Designing an antibody against a cyanobacterial DUF5615 protein

The starting design is an antibody Fv, with a heavy chain (HC) and a light chain (LC), set against a DUF5615 domain-containing protein from Cyanophyceae. Every structure and effect described here is a model's prediction, unverified by experiment.

Target: MKILLDECIDRRLTQEFAPYSHLELETVRSMGWTGIKNGQLLKLVAANFDVFITVDQGMRHEQNLKQFELIIVILKTFSNRLTDLREVVPQIVESLDKAERGKAILISQT

Starting design: VH: EVQLQQFGAELVKPGASVKISCKASGYSFLPHKIDWVKQSHGKSLEWIGDILPAFGETVYNQKFKGKATLTVDKSSSTAYMELRSLTSEDTAIYYCARFFGSAFDHWGQGTSVTVSS VL: DIVMTQSPSSLSVSAGEKVTMSCKSSQSLLDEPQGYNYLAWYQQKPGQPPKLLISGASTRASGVPDRFTGSGSGTDFTLTISSVQAEDLAVYYCQNLLQTPFTFGAGTKLELK

The two are predicted to dock like this:
């Protein structure tokens, strides 16, 4: 399962997925996709990845998510710092087992 | 295996143009940028620009705008660079490289362009 | 443009010796939101294209021997070869990957005595 982390997510978060050998992680920046506009970005992501993880809660309201057949994971953490983001990694992995393509999943830190 | 195949040499006249190729294999061509780099004899490496094959979008080093034009042929997984209005200053080795992992992780063997005086 | 300054321009050492070389950028290559230094090191042997050694200032590329170590952050970066071998004779380049143009240093040439 191929997962792309959005541009503003700390790249070190990829390391927190190391225990999950069935997951392959990349970032928008490592792909060289910075500056690509949202519509074109989602087309690239959907063609090359199974999952897109973002902290942009506005993504819940993006039109046409279902047409991309992409699992969107939206993180709501106390901050965007690695210490907070790593806390939700087990929840992210667990949610992917039941996820439906073309839908957004909200993962909240509590 | 990721490979970027370039052919070895072009001898060209001043004022002419040359179009050099970079054939990609062993990976998905469309989502990965191809960057072009110039190396003059006894000099460092200069970044020319890149192209994203999926959309044909390009970014150029301002120094090479008007000199270089980057294109792709999606059906053959081939990137091209055309150098126009050639002078002796354009005599160099030209590399293509794949952008991945925020680095140029694979390079072609280079094409030597010699502009005859 | 971000200027990359490498020093020394050349080194002459005996096999088995430790080598260090410097790369300094005119601007910080640390992207604070990403927590990442956008700096790569390349090795270029005579008659060959450059080969990626290090990305992100400190991450070895696949197949690169453990004797190669990248370190530093922000504006000051170092490449270290802990025990130089004959096959390490090359020119070493650093590169800015934070913003375009993706500029290179002038290189450090490594020679054996």
């Amino acid at each position: 399962m191929k997962i792309l982390l959005d541009e503003c997510i700390d790249r070190r978060l990829t390391q927190e997925f190391a225990p999950y050998s069935h997951l392959e992680l990349e970032t928008v920046r490592s792909m060289g996709w910075t500056g690509i506009k949202n519509g074109q970005l989602l087309k690239l992501v959907a063609a090359n990845f199974d999952v897109f993880i973002t902290v942009d809660q506005g993504m819940r309201h993006e039109q046409n998510l279902k047409q991309f057949e992409l699992i969107i994971v939206i993180l709501k953490t106390f901050s965007n710092r690695l210490t907070d983001l790593r806390e939700v990694v087990p929840q992210i992995v667990e949610s992917l087992d039941k996820a439906e393509r073309g839908k957004a999943i909200l993962i909240s830190q509590t | 295996e990721v490979q970027l195949q370039q052919f070895g040499a072009e001898l060209v006249k001043p004022g002419a143009s040359v179009k050099i190729s970079c054939k990609a294999s062993g990976y998905s061509f469309l989502p990965h940028k191809i960057d072009w780099v110039k190396q003059s004899h006894g000099k460092s490496l200069e970044w020319i620009g890149d192209i994203l094959p999926a959309f044909g979008e390009t970014v150029y080093n301002q120094k090479f705008k008007g000199k270089a034009t980057l294109t792709v042929d999606k059906s053959s997984s081939t990137a091209y660079m055309e150098l126009r209005s050639l002078t002796s200053e354009d005599t160099a080795i030209y590399y293509c490289a794949r952008f991945f992992g925020s680095a140029f992780d694979h390079w072609g063997q280079g094409t030597s362009v010699t502009v005859s005086s | 443009d971000i200027v990359m300054t490498q020093s020394p321009s050349s080194l002459s050492v005996s096999a088995g010796e430790k080598v260090t070389m410097s790369c300094k950028s005119s601007q910080s290559l640390l992207d604070e939101p990403q927590g990442y230094n956008y700096l790569a090191w390349y090795q270029q042997k005579p008659g060959q294209p450059p080969k990626l050694l290090i990305s992100g200032a400190s991450t070895r590329a696949s197949g690169v021997p453990d004797r190669f170590t990248g370190s530093g952050s922000g504006t000051d970066f170092t490449l270290t070869i802990s025990s130089v071998q004959a096959e390490d004779l090359a020119v070493y380049y650093c590169q800015n990957l934070l913003q375009t143009p993706f500029t290179f240093g002038a290189g450090t040439k490594l020679e054996l005595k």

Numbering is sequential along each chain, and antibody residues carry HC or LC. The HC loops cover the target from E26 to N48: CDR-H1 lies against M31, G32 and W33, CDR-H2 against helical Q40 and L44, and CDR-H3 along E26 and R29 to G32. The LC reaches the target's E7 loop, R11 and R29. Each mutant is compared with the template, the best design so far.

1. Q: How does the HC L52F/F55H/G101T mutant bind compared with the template?

A: It is predicted to bind far more weakly, and the model cannot place it reliably. In the template, HC L52 grazes target W33, I36 and L44, HC F55 rests on Q40 and L44, and HC G101 hydrogen-bonds to S30, backbone to backbone. Added bulk or polarity could disturb these contacts, but the cause is unresolved.

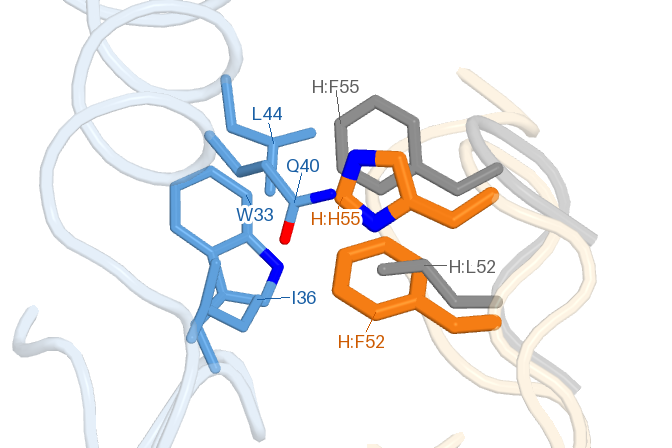
HC L52F/F55H, with old side chains gray, new ones orange, and target W33, I36, Q40 and L44 blue. These views use one predicted model apiece and draw its polar contacts as dashes; the text follows the consensus of the predictions, so the two can differ.

2. Q: Which direction does binding move with HC F55L/S102N?

A: Upward, in the prediction, so this becomes the template. In CDR-H2, HC L55 trades target L44 for I36 while keeping Q40, and HC L52 settles against W33, suggesting a better nonpolar fit. In CDR-H3, HC N102 lies against target R29 and S30 without serine's hydrogen bonds to them and R11. LC L97 gains a backbone bond to R29, while LC Y38 loses its bond to R11.

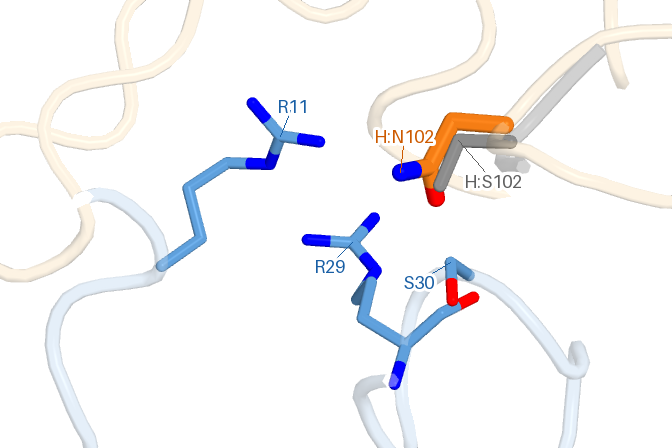
HC S102N beside target R11, R29 and S30.

3. Q: If we swap in HC L52G/F99S, does the antibody hold the target any differently?

A: Yes, it is predicted to lose much of its hold, and no dependable pose emerges. The template's HC L52 covers target W33, and HC F99 in CDR-H3 covers M31 and G32. Glycine and serine probably leave too little nonpolar surface for this patch.

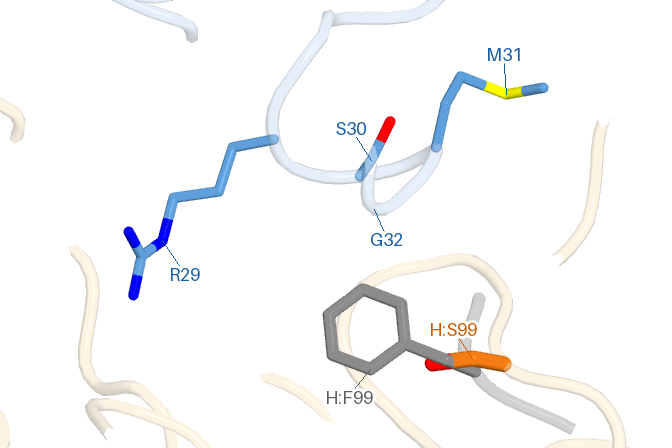
HC F99S with target R29, S30, M31 and G32.

4. Q: Does HC K33Q with LC Y38W retain, exceed or fall short of the template's binding?

A: It falls far short in the model, and its placement is uncertain. In the template, HC K33 hydrogen-bonds to the target's G32 backbone, and LC Y38 to R29. Glutamine is shorter than lysine and uncharged, while tryptophan lacks tyrosine's hydroxyl, so either bond could be compromised.

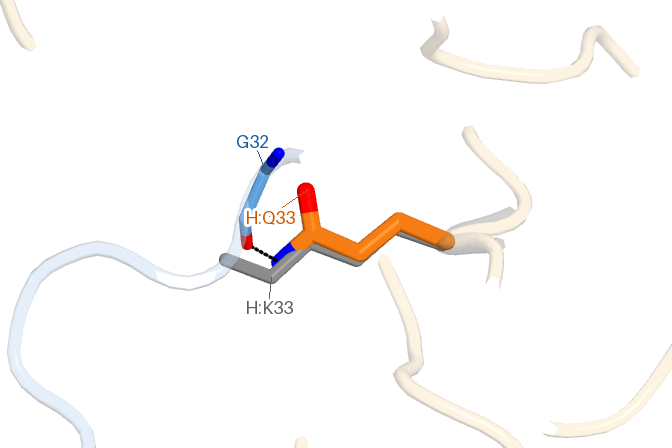
HC K33Q next to target G32.

5. Q: Is HC E57L with LC Q34H worth pursuing for binding?

A: Not for binding, which is predicted to be about unchanged. HC E57 in CDR-H2 only skims target Q40, whereas leucine meets nonpolar I36. In CDR-L1, LC Q34 hydrogen-bonds to the target backbone at E7, C8 and I9; histidine keeps the C8 bond and leans on D10. Gains and losses may cancel.

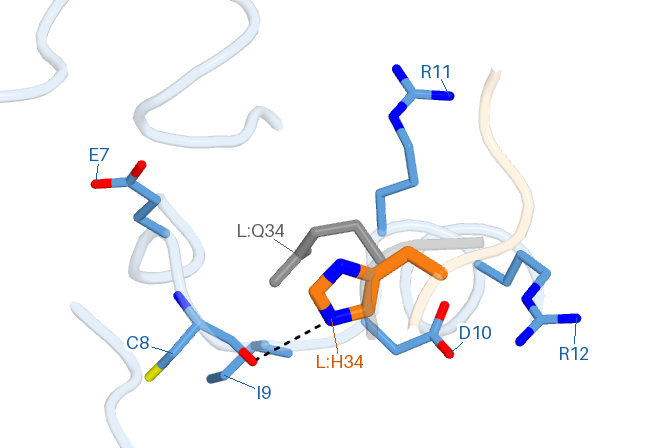
LC Q34H along the target stretch from E7 to R12.

6. Q: How does HC E57L with LC Q34N/G35E bind compared with the template?

A: Its predicted binding is much the same. LC N34 bonds to the target's R11 backbone in place of E7 to I9, and LC E35 forms a salt bridge with R12, which glycine hardly reached. HC L57 merely brushes I36, and LC L97 loses its bond to R29. The new charge pair brings no net benefit here.

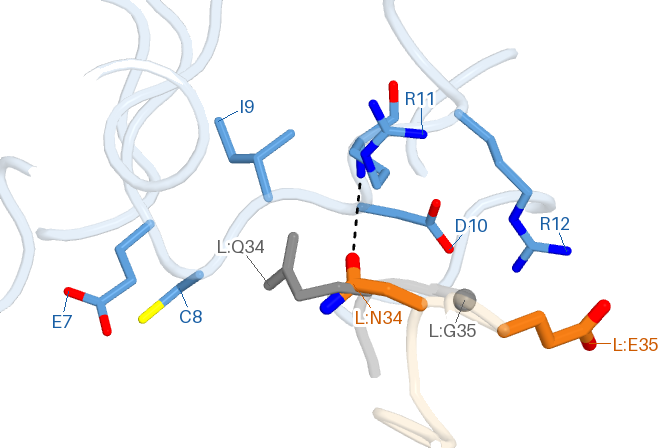
LC Q34N/G35E with target E7 to R12.

7. Q: Which direction does binding move with HC H32F/G101R and LC Q34H?

A: The prediction moves upward, giving a new template. HC R101 keeps glycine's backbone bond to target S30 and adds a salt bridge with E26. HC F32 offers M31 a less polar ring than histidine did. LC H34 exchanges its backbone partners for contact with D10, and HC N102 loosens from R29 and S30. The salt bridge is a plausible contributor, though it is not tested alone.

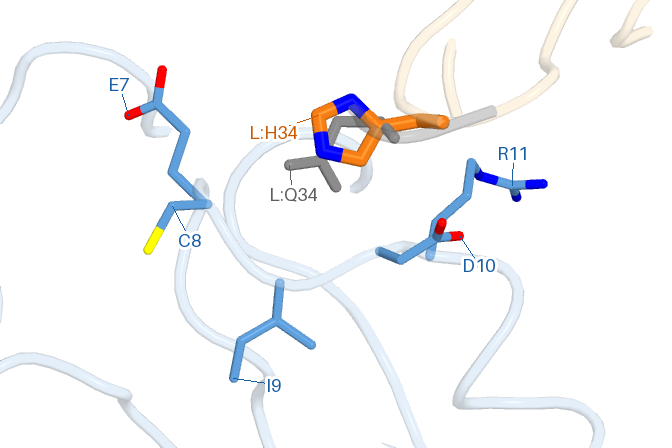
LC Q34H near target E7, C8, I9, D10 and R11.

8. Q: If we swap in LC H34N/L97I, does the hold change?

A: Not really; the modelled hold is as before. LC N34 gives up histidine's contact with target D10 and only grazes the loop, while LC residue 97 in CDR-L3 stays at the fringe of R29. The D10 contact seems dispensable in this template.

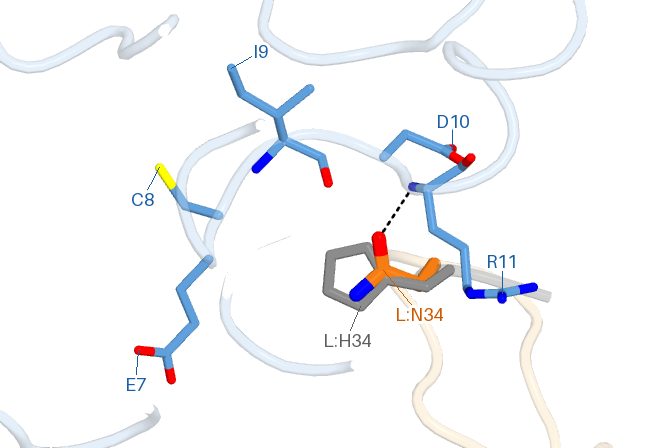
LC H34N facing target E7 to R11.

9. Q: Does HC L55I with LC Y38N retain, exceed or fall short of the template's binding?

A: It is predicted to retain it. HC I55 keeps target Q40 and shifts from I36 to L44. The short LC N38 loses tyrosine's bond and packing with R29, and the LC L98 backbone lets go of R29 too. A new bond from HC N102 to R11 may compensate.

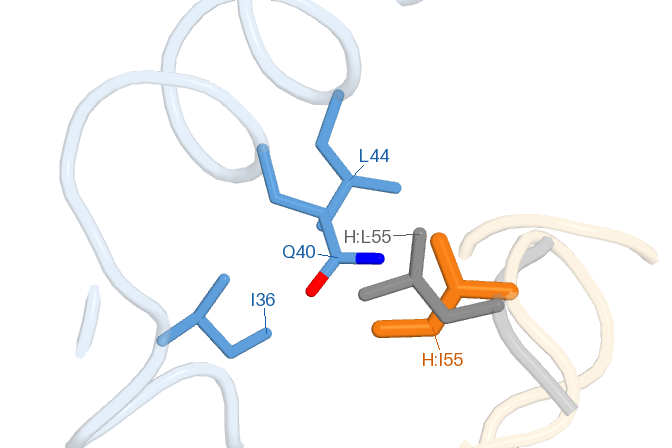
HC L55I among target I36, Q40 and L44.

10. Q: Is HC L52V/L55P/F99T worth pursuing for binding?

A: No, its predicted binding is far worse. HC V52 still meets target W33 and adds I36, while HC P55 meets Q40 and L44. However, HC T99 loses phenylalanine's contact with M31 and G32, and HC K33 loses its G32 bond. As in mutant 3, removing the ring is a likely cost.

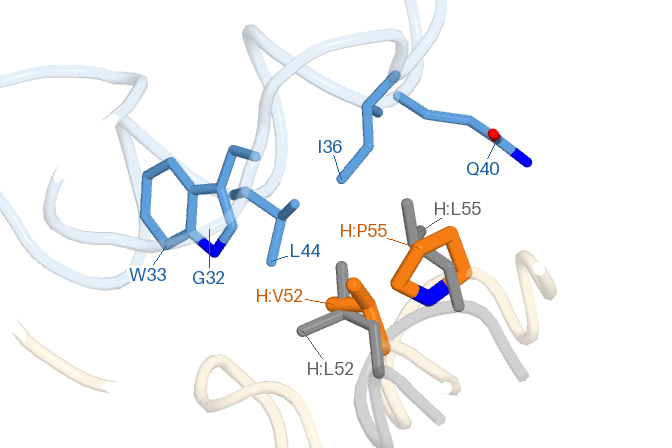
HC L52V/L55P with target G32, W33, I36, Q40 and L44.

11. Q: How does HC P31G/F32H/L55I bind compared with the template?

A: More weakly, the model predicts. HC G31 keeps the backbone bond to target W33 but loses proline's packing against W33 and N48, although HC S28 now bonds to N48. HC H32 and HC I55 keep their partners. Losing proline's surface and rigidity may matter, as may the more polar ring beside M31.

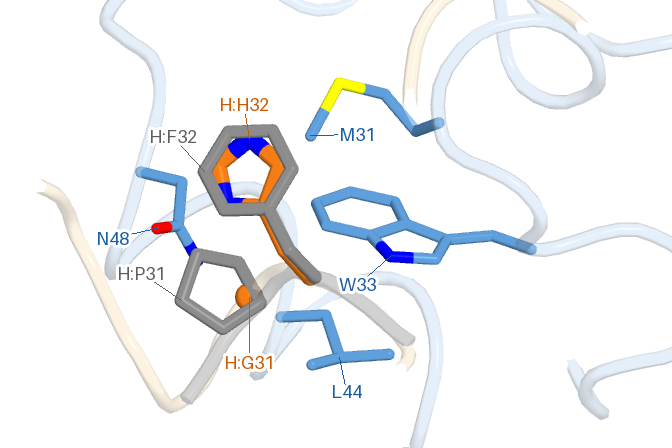
HC P31G/F32H with target M31, W33, L44 and N48.

12. Q: Which direction does binding move with HC F99S/N102D and LC Y38W?

A: Downward, by prediction. HC D102 makes a salt bridge with target R11, which asparagine did not, but HC S99 leaves M31 and G32. LC W38 rests on R29 without tyrosine's hydrogen bond, and LC L98 loses its bond there. The charge pair apparently cannot repay these losses.

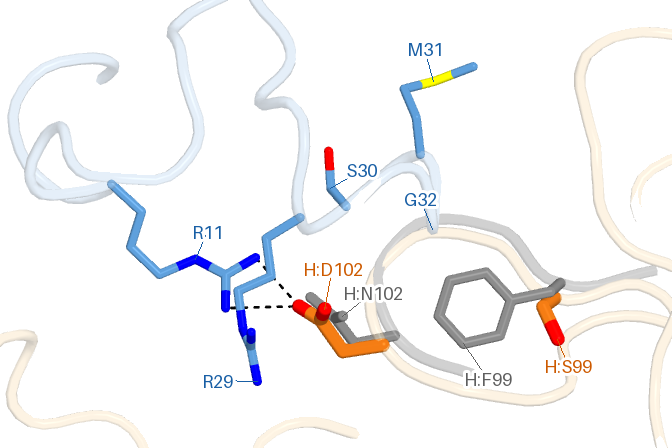
HC N102D/F99S with target R11 and R29 to G32.

13. Q: If we swap in HC E57T with LC L30F/Q99E, does the hold change?

A: Yes, it is predicted to hold on better and becomes the template. Direct contacts explain little: HC T57 loses a faint touch on target I36 and Q40, LC residue 30 stays clear of the target, and LC residue 99 still only skims R29. LC H34 gains bonds to the I9 and R11 backbone, so the effect may be indirect.

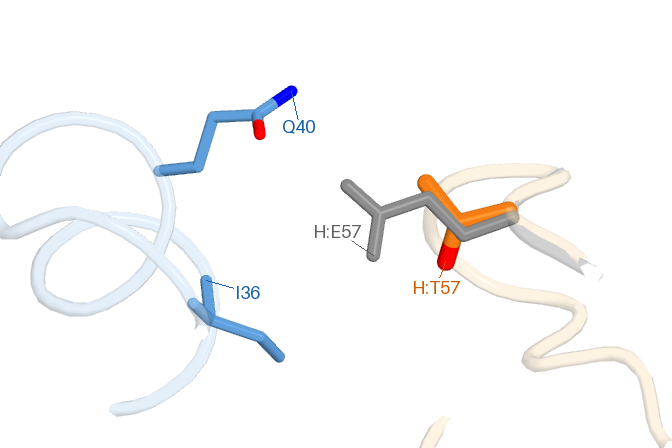
HC E57T near target I36 and Q40.

14. Q: Does HC L55G/N102S with LC G35D retain, exceed or fall short of the template's binding?

A: Its computed binding falls far short. HC G55 abandons target I36 and Q40, and HC S102, like asparagine, makes only slight contact. LC D35 forms a salt bridge with R12, but LC H34 loses its bonds to R11 and R12, and LC L97 its bond to R29. Both lost packing and lost hydrogen bonds probably contribute.

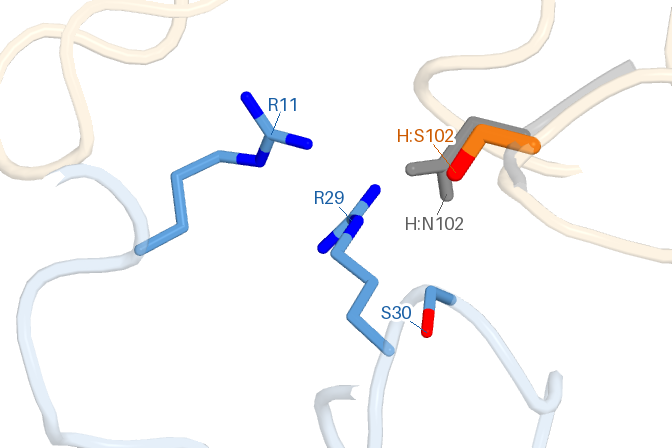
HC N102S beside target R11, R29 and S30.

15. Q: Is HC A54L/L55M with LC Y36W worth pursuing for binding?

A: No, it is expected to bind far worse. HC L54 and HC M55 add packing on target L44, HC N102 bonds to R11 and R29, and LC D31 pairs with R29. LC W36 rests on R11 as tyrosine did, but LC H34 loses contacts with I9, D10 and R11. The larger ring may displace CDR-L1.

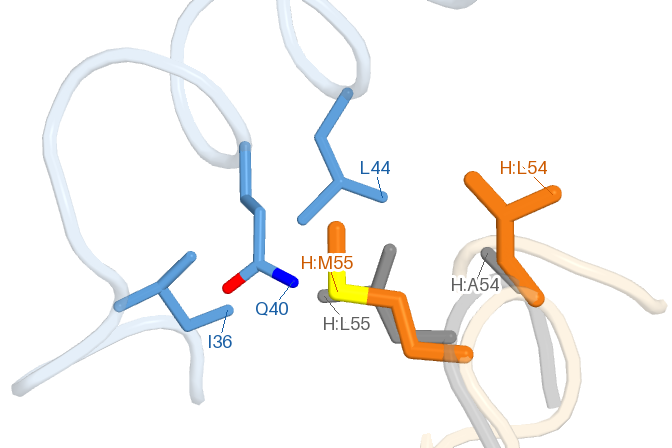
HC L55M/A54L against target I36, Q40 and L44.

16. Q: How does HC L52M with LC G35R bind compared with the template?

A: It is predicted to bind more weakly. HC M52 keeps target W33 and adds L44. LC R35 brings positive charge close to target R12, and LC H34 loses its bonds to R11 and R12. Repulsion is plausible, but acidic LC D35 accompanied the same lost bonds, so replacing glycine may itself disturb the loop.

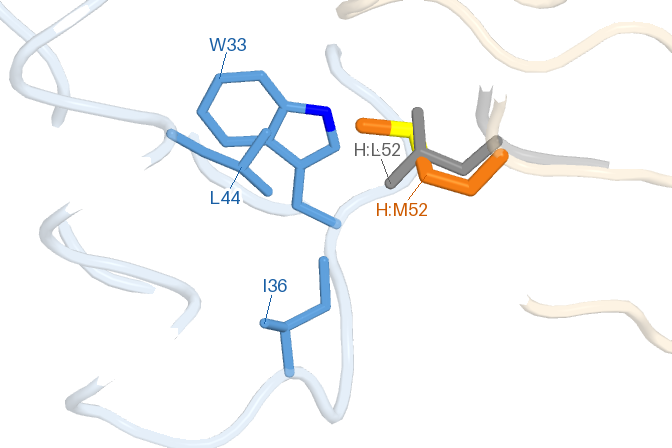
HC L52M with target W33, I36 and L44.

17. Q: Which direction does binding move with HC S28A and LC G35E/Y36Q?

A: Downward in the model. HC A28 loses serine's slight contact with target N48. LC E35 touches R12 without a salt bridge, and LC Q36 adds a hydrogen bond to R11. LC H34 again loses contacts with I9, D10 and R11, which may outweigh the additions.

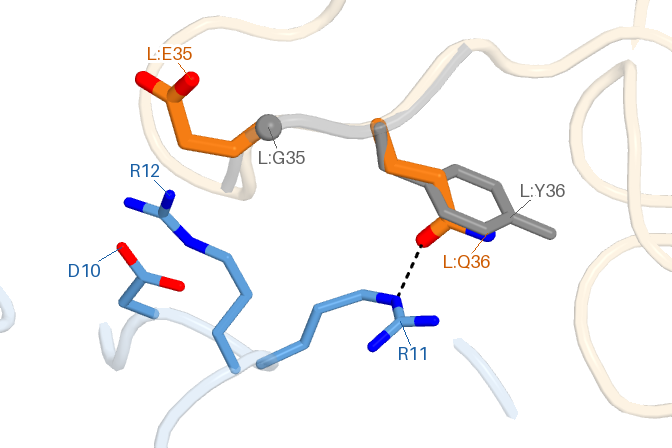
LC Y36Q/G35E beside target D10, R11 and R12.

The best design overall is mutant 13, carrying HC H32F/F55L/E57T/G101R/S102N and LC L30F/Q34H/Q99E. It is predicted to bind far better than the start, with a confidently modelled interface.

Final design: VH: EVQLQQFGAELVKPGASVKISCKASGYSFLPFKIDWVKQSHGKSLEWIGDILPALGTTVYNQKFKGKATLTVDKSSSTAYMELRSLTSEDTAIYYCARFFRNAFDHWGQGTSVTVSS VL: DIVMTQSPSSLSVSAGEKVTMSCKSSQSLFDEPHGYNYLAWYQQKPGQPPKLLISGASTRASGVPDRFTGSGSGTDFTLTISSVQAEDLAVYYCQNLLETPFTFGAGTKLELK

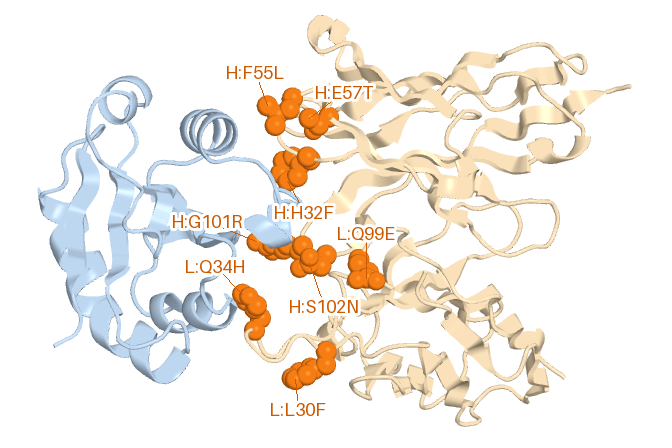
The final complex, with the target pale blue, the antibody pale orange, and side chains that differ from the start as orange spheres.

What does this target want? Because mutations come in groups, each preference is an inference. The predictions favor nonpolar cover over target M31 to W33, from HC P31, F32, L52, F99 and F100, with HC K33 bonding to the G32 backbone. They favor leucine, or perhaps isoleucine, at HC 55 beside target Q40, and arginine at HC 101 to pair with E26.

On the LC, they favor H34 bonding along the target backbone from E7 to R12, flanked by G35 and by Y36 against R11. LC Y38 and the backbone of LC L97 and L98 hold target R29, although a mutant with asparagine at LC 38 does about as well.

The predictions argue against small polar residues at HC 99, replacing HC L52, glycine at HC 31 or 55, and tryptophan at LC 36 or 38. No mutant with a charge added at LC 35 improves, and extra contacts are a poor trade when existing packing or backbone bonds give way.